# Mutating a minibinder against barstar

The target is barstar, the RNase (barnase) inhibitor, from Micromonospora.

Target sequence: MTVCRDAAPELPGATVLSGATARTRPALFAALAGALTLPAHLGSTWDALSDVLRDRLDAGPLTLLIIDAGELLVDEPTGQYALLFAVFGDLATSAPHPLRVVLHGASPADR

Starting binder sequence: QETYEIEFSKKAAIERLKEMIEKTSSEDLKKLLKKMLKEVESNSIKGLRFAFGLIAIYIEKSEEKAKEFLEEVLN

Folding the sequences together gives this model.
Amino acid sequence: MTVCRDAAPELPGATVLSGATARTRPALFAALAGALTLPAHLGSTWDALSDVLRDRLDAGPLTLLIIDAGELLVDEPTGQYALLFAVFGDLATSAPHPLRVVLHGASPADR
Amino acid sequence: QETYEIEFSKKAAIERLKEMIEKTSSEDLKKLLKKMLKEVESNSIKGLRFAFGLIAIYIEKSEEKAKEFLEEVLN
């Protein structure tokens, strides 16, 4: 993928989520609910998120492209960010269809 | 801007942890990464879950936050 500007990569069929709209856990859940057409009153617990994502993965594969990835959960403690990826890992290893998670927007200088 | 796909497998976690150990300049972080690598290699399900979170922190946040996370979960 050639990045000429700040353009995100093109991943056909991917669900796009912006870290800029998901700086907190409630905002993340709202953004995912909108992007995946999940129940409007999705709870804010990690168990609730895990359940609805597992239900989505029962229907088929899911590719999440997270742009502005450095801003994802930036207003939450780091352990919450880690827990999100632990949930993704649980799903990727146990769900019947594959989950792909692609991060875009990290600056090399921020690492 | 850069793009990174996280692979959620034991093999990928091991490969990524070894790269992080080689590249980091912090001896304290290296020691913690080696301990995490040992946890993953020993088929610890809890260790593998922590490794996925750690890799995401290392890629998108900072080495300092990665060290803080490891100090919390390995102690």

All structures and binding effects here are model predictions, and experiments might show otherwise.

## G47A

G47A counts as a winner for predicted binding and becomes the baseline. Neither glycine nor alanine at this position in the binder's third helix holds a contact with barstar, so contacts do not explain the gain. Alanine favors helices more than glycine does and may steady the fold.

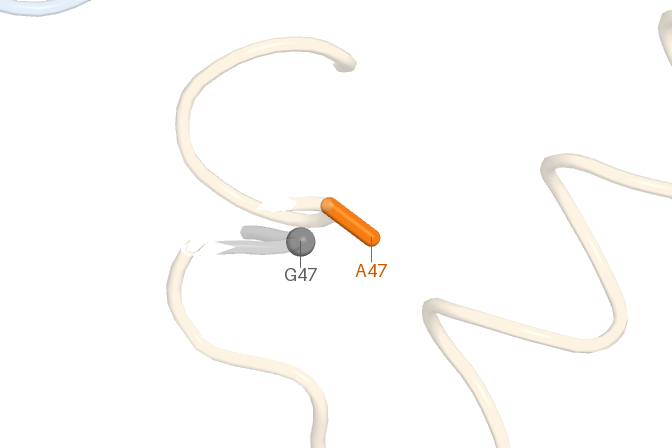
G47A, with no target residue near enough to draw; close-ups show old side chains in gray, new ones in orange and target residues in blue. Here and below, any dashes link polar atoms that lie close in one sampled model; the discussion ignores those that don't recur across predictions.

## I59Y

The predicted effect of I59Y on binding is detrimental, and the mutation is dropped. The binder's Ile59, also in the third helix, only grazes the target's Ala106 and Ser107. Tyrosine brushes Pro108 as well but makes no firm contact, so its bulk may be awkward to accommodate.

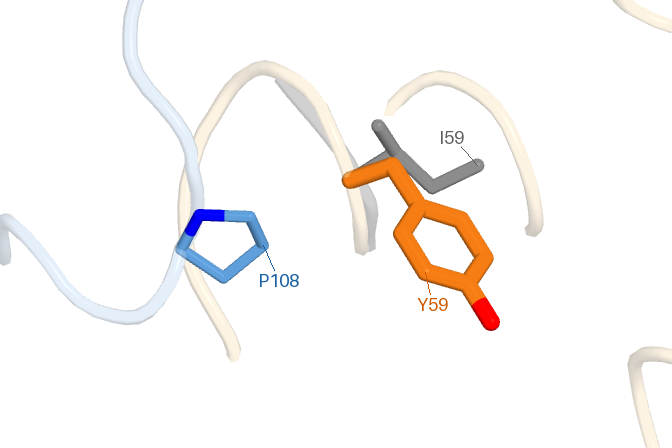
I59Y beside the target's Pro108.

## T3M and F8W

Introduced together, T3M and F8W are a setback for modelled binding and are discarded. In the binder's strand, methionine packs more widely than Thr3 but gives up the hydrogen bond to the target's His104. In the following loop, tryptophan keeps Phe8's contacts with the target's Phe88, Gly89, Ala92 and Val101, adding a hydrogen bond to the Leu99 backbone. However, the binder's Glu2 loses its backbone bond to barstar's Gly105. The larger side chains may disturb the strand, though neither can be blamed individually.

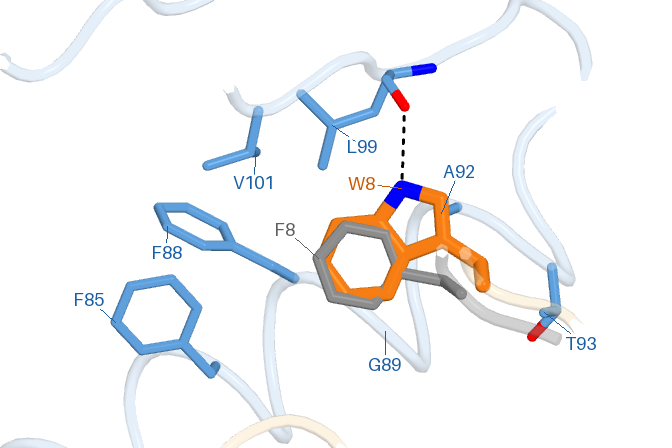
F8W among target residues including Phe88, Ala92, Leu99 and Val101.

## Q1S and Y4H

The pair Q1S and Y4H is a predicted winner and joins the baseline. At the binder's N-terminus, serine gives up glutamine's packing on the target's Arg5 and Gly105, still hydrogen-bonds to His104, and adds a bond to the Asp6 backbone. A small polar residue may suit this edge. Binder position 4 pairs with barstar's Leu103 through its backbone whichever ring it carries. This mutant cannot apportion the credit.

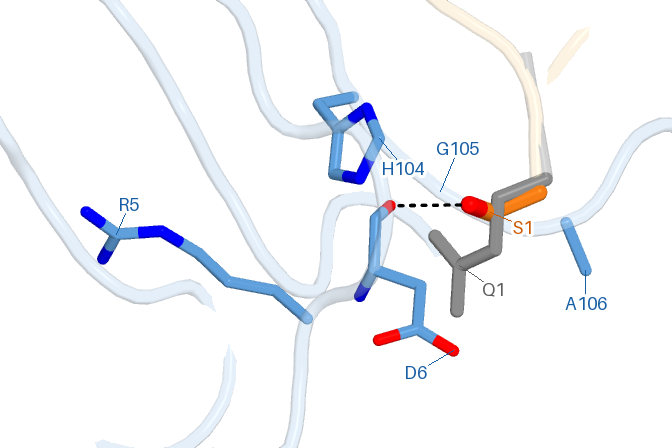
Q1S near the target's Arg5, Asp6, His104 and Gly105.

## R49K and K61N

The computed effect of R49K with K61N is severely detrimental, so the baseline stands. Arg49, in the binder's third helix, packs on the target's Ala86 and forms a salt bridge with Asp90; lysine merely skims Ala86. Lys61, just past that helix, packs on the target's Tyr81 and hydrogen-bonds to the Gly70 and Leu72 backbone; the shorter asparagine holds no contact. Either loss could be responsible, and keeping a positive charge at position 49 does not preserve the salt bridge.

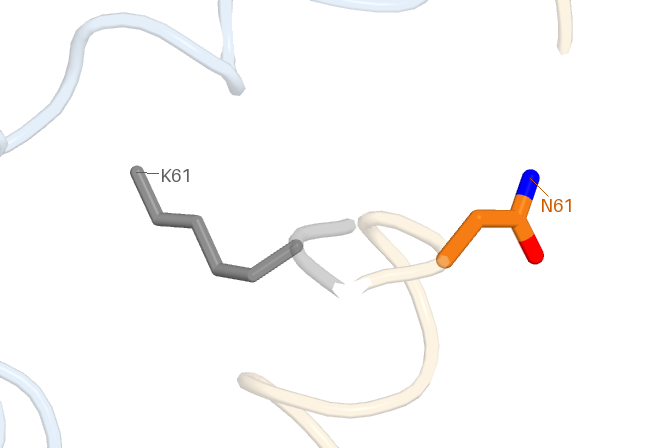
K61N with the old binder laid onto the new pose, and no target residue near enough to draw.

## I57R

Introduced alone, I57R is a major setback for predicted binding and is rejected. Ile57, in the binder's third helix, packs on the target's Thr78 and Tyr81, whereas arginine keeps only Tyr81. New contacts appear elsewhere, but the binder's Phe52 leaves barstar's Phe85 and its Lys61 releases the Leu72 backbone. A long, charged side chain probably fits this patch poorly and shifts the helix.

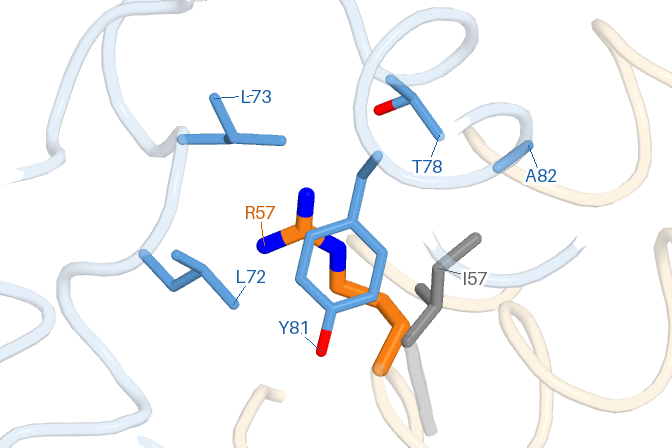
I57R beside target residues including Thr78, Tyr81 and Ala82.

## E2A and E5Y

E2A with E5Y counts as neutral for modelled binding, and neither is kept. Near the binder's N-terminus, alanine loses Glu2's backbone bond to the target's Gly105 and its packing on Ser107. In the strand, tyrosine retains Glu5's packing on the target's Val102 but cannot form its salt bridge with Arg100. These polar contacts appear dispensable, perhaps because water competes for them.

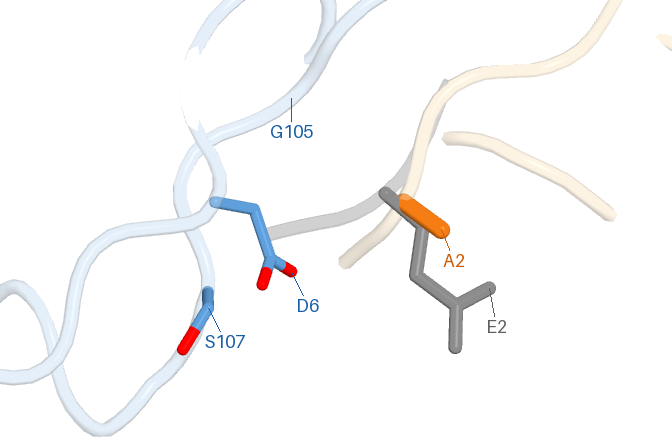
E2A near the target's Asp6, Gly105 and Ser107.

## F8K and E64A

The predicted effect of F8K with E64A is severely detrimental, and both are discarded. The model can no longer place the binder reliably. The binder's Phe8 normally rests against barstar's Phe85, Phe88, Gly89, Ala92 and Val101, while Glu64, in the fourth helix, has no stable target contact. Forcing a charge into that nonpolar pocket is the likelier cause, although the mutant does not isolate it.

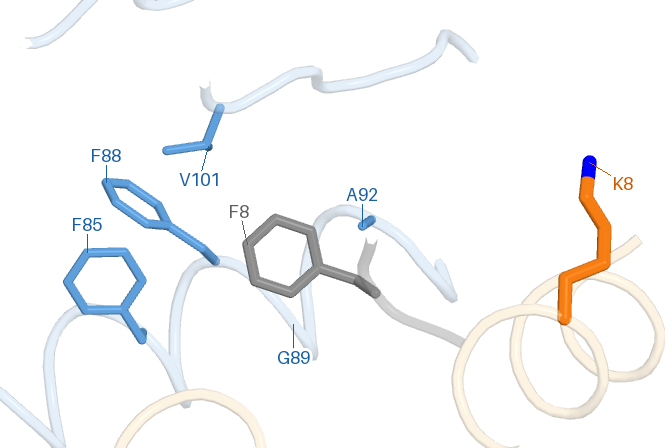
F8K, laid onto the earlier design's pose, with the target's Phe85, Phe88, Gly89, Ala92 and Val101.

## I45Y and E60R

Introduced together, I45Y and E60R improve predicted binding and enter the baseline. Both lie in the binder's third helix. Ile45 has no lasting target contact, but tyrosine hydrogen-bonds to barstar's Asp90. Where Glu60 packs on the target's Ala69 and Leu103, arginine packs on Gly70, Tyr81 and Ala106 and hydrogen-bonds to the backbone of Ala69, Gly70 and Leu72. Arginine can donate hydrogen bonds to backbone carbonyls, as glutamate cannot, which plausibly suits this end of a target helix.

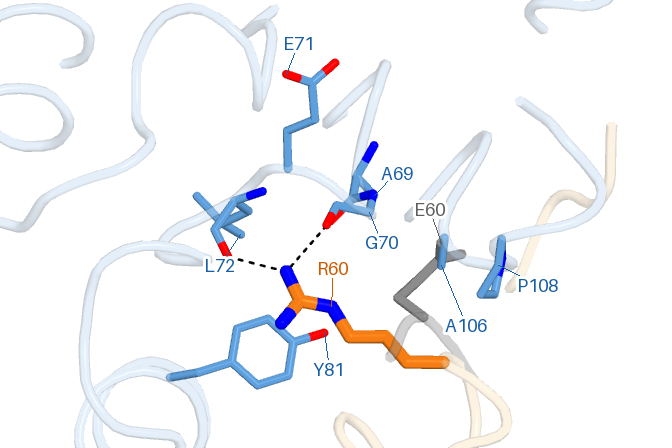
E60R with target residues including Ala69, Gly70, Leu72 and Tyr81.

## Y45I and F69Y

Y45I with F69Y counts as neutral for computed binding, leaving the baseline unchanged. Restoring isoleucine removes the hydrogen bond to the target's Asp90, while either ring at position 69, in the binder's fourth helix, packs on the target's Ala82. Unless the mutations offset each other, Tyr45 contributes little, pointing to Arg60 as the main source of the preceding gain.

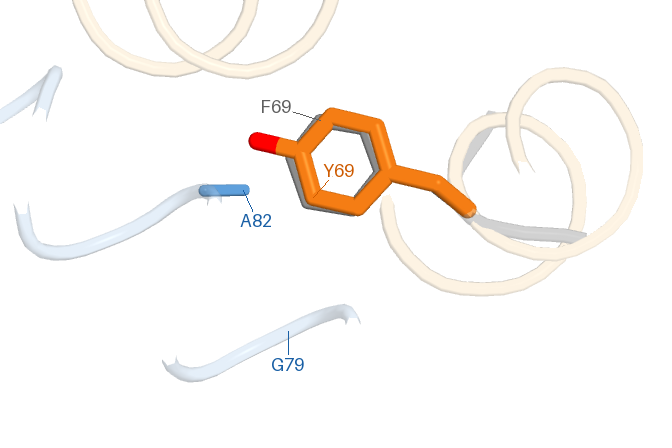
F69Y beside the target's Gly79 and Ala82.

## E2K and A12G

The modelled effect of E2K with A12G is neutral, and neither is adopted. Lysine at binder position 2 keeps the backbone bonds to barstar's Gly105 and Asp110 and adds packing on Asp110, without forming a salt bridge. Position 12, in the binder's first helix, has no steady contact with barstar in either form.

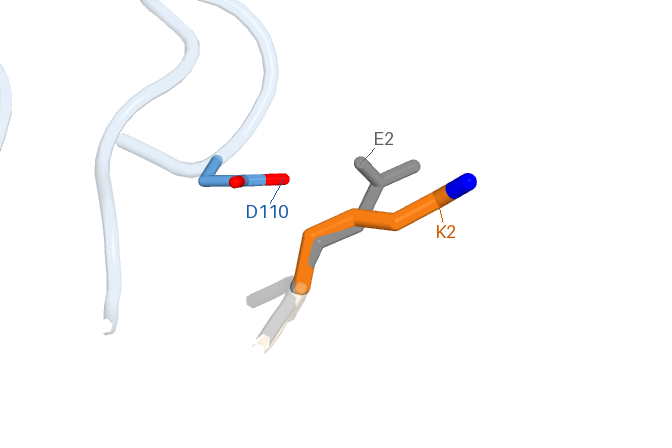
E2K beside the target's Asp110.

## E2K and F69Y

Introduced together, E2K and F69Y are a neutral change for predicted binding and are set aside. The binder's Lys2 still pairs with the target's Gly105, now packing on Asp110 rather than bonding to it. The binder's Tyr69 again rests on barstar's Ala82, where its hydroxyl finds no target partner.

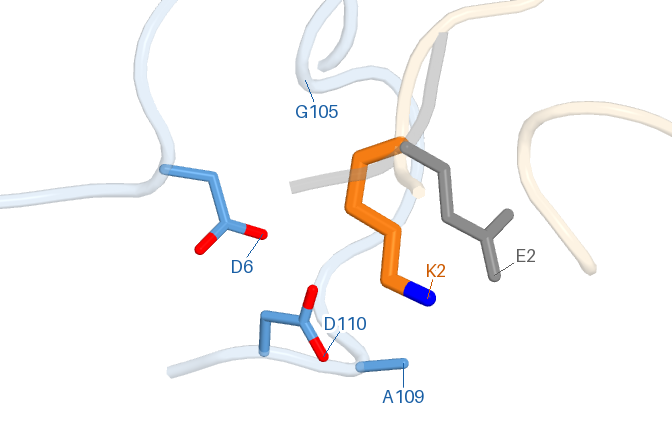
E2K near the target's Asp6, Gly105, Ala109 and Asp110.

## E2K and K23E

E2K with K23E counts as neutral for expected binding, so the baseline remains. Here the binder's Lys2 keeps only the backbone bond to the target's Gly105. Position 23, in the binder's first helix, makes no lasting contact with either charge, which probably explains why the reversal is tolerated.

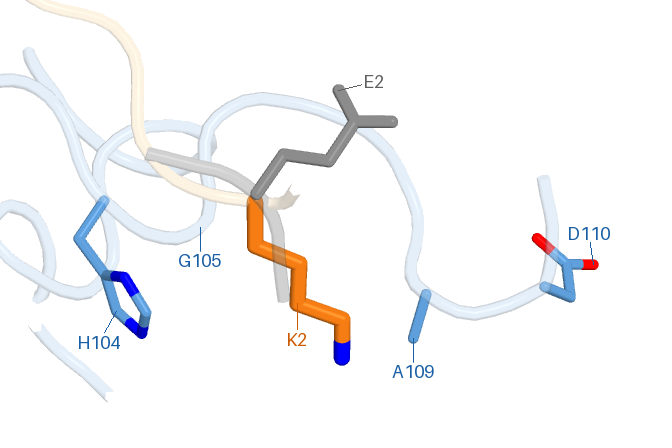
E2K near the target's His104, Gly105, Ala109 and Asp110.

## R60F and K61Y

The predicted effect of R60F with K61Y is detrimental, and both are rejected. Phenylalanine packs on the target's Ala69, Leu103, His104 and Gly105 but cannot make Arg60's hydrogen bonds. The binder's Lys61 only grazes barstar's Ser107 in this baseline; tyrosine moves in to pack on Gly70 and Tyr81 and bond to the Leu72 and Val74 backbone. These new contacts apparently fail to replace what arginine supplies, though the two mutations are not separated.

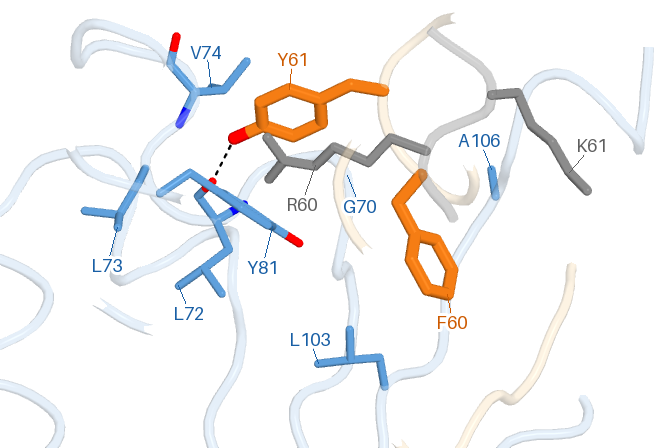
R60F and K61Y among target residues including Gly70, Leu72, Tyr81 and Leu103.

## H4Y and M36L

Introduced together, H4Y and M36L are neutral for modelled binding and are not retained. Binder position 4 keeps its backbone bond to the target's Leu103, and position 36, in the second helix, makes no stable target contact. Tolerance of the restored tyrosine suggests, without proving, that Ser1 accounts for the earlier gain from Q1S and Y4H.

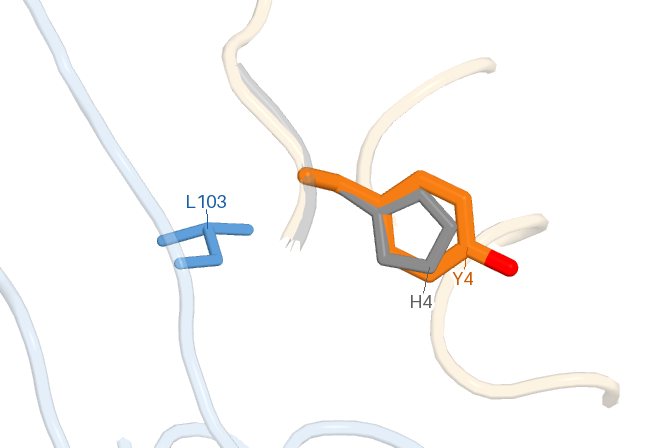
H4Y beside the target's Leu103.

## E2K

E2K alone counts as neutral for predicted binding and is not kept. The binder's Lys2 packs on barstar's Asp6, His104 and Asp110 and keeps the Gly105 backbone bond, while its neighbor Ser1 loses its packing on His104. Lysine's contacts vary between mutants without changing the outcome, suggesting a flexible terminus. This result also implies that A12G, F69Y and K23E are each roughly neutral.

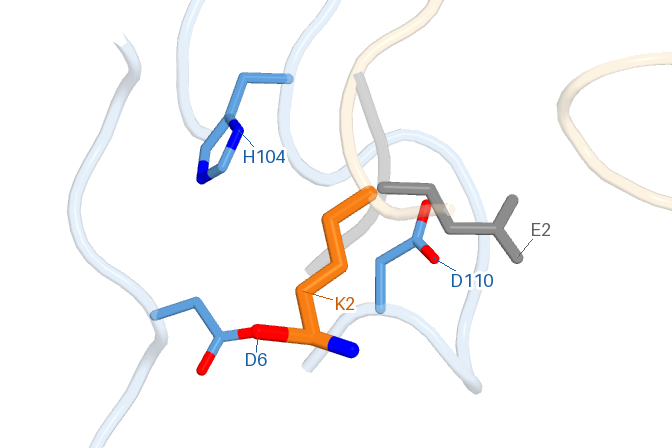
E2K near the target's Asp6, His104 and Asp110.

## The resulting design

The best design carries Q1S, Y4H, I45Y, G47A and E60R. It is predicted to bind far better than the starting binder, with a confidently modelled interface.

Final binder sequence: SETHEIEFSKKAAIERLKEMIEKTSSEDLKKLLKKMLKEVESNSYKALRFAFGLIAIYIRKSEEKAKEFLEEVLN

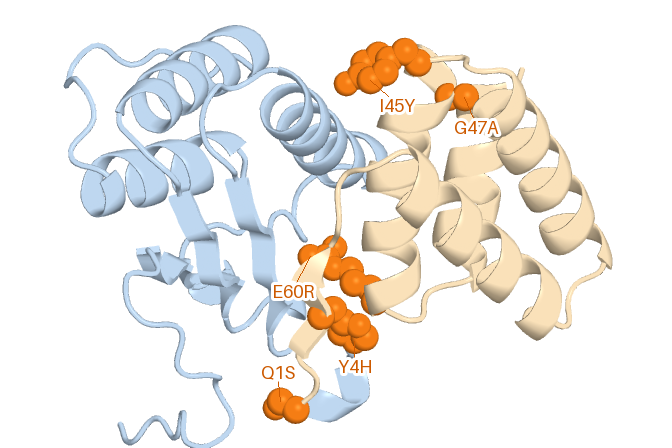
The final complex, with barstar in pale blue, the binder in pale orange and side chains that differ from the start as orange spheres.

## What barstar wants from a binder

The predictions favor a binder strand whose backbone pairs with the target's Val101 and Leu103, with the binder's Ile6 on the target's Phe85 and its Phe8 in the adjoining nonpolar pocket. Along the binder's third helix, they favor a compact hydrophobic residue at 57 against barstar's Thr78 and Tyr81, arginine at 60 bonding to the backbone around Gly70, and probably arginine at 49 for Asp90. The binder's Phe52, Ala56 and an aromatic ring at 69 complete the packing. Alanine is preferred to glycine at 47, and serine may help at 1, while positions 2, 4, 5 and 45 appear tolerant.

The predictions disfavor arginine at binder position 57 and tyrosine at 59. On evidence from paired mutations, they also argue against a charge at 8, enlarging 3 and 8 together, shortening 49 and 61 together, and placing aromatic rings at both 60 and 61.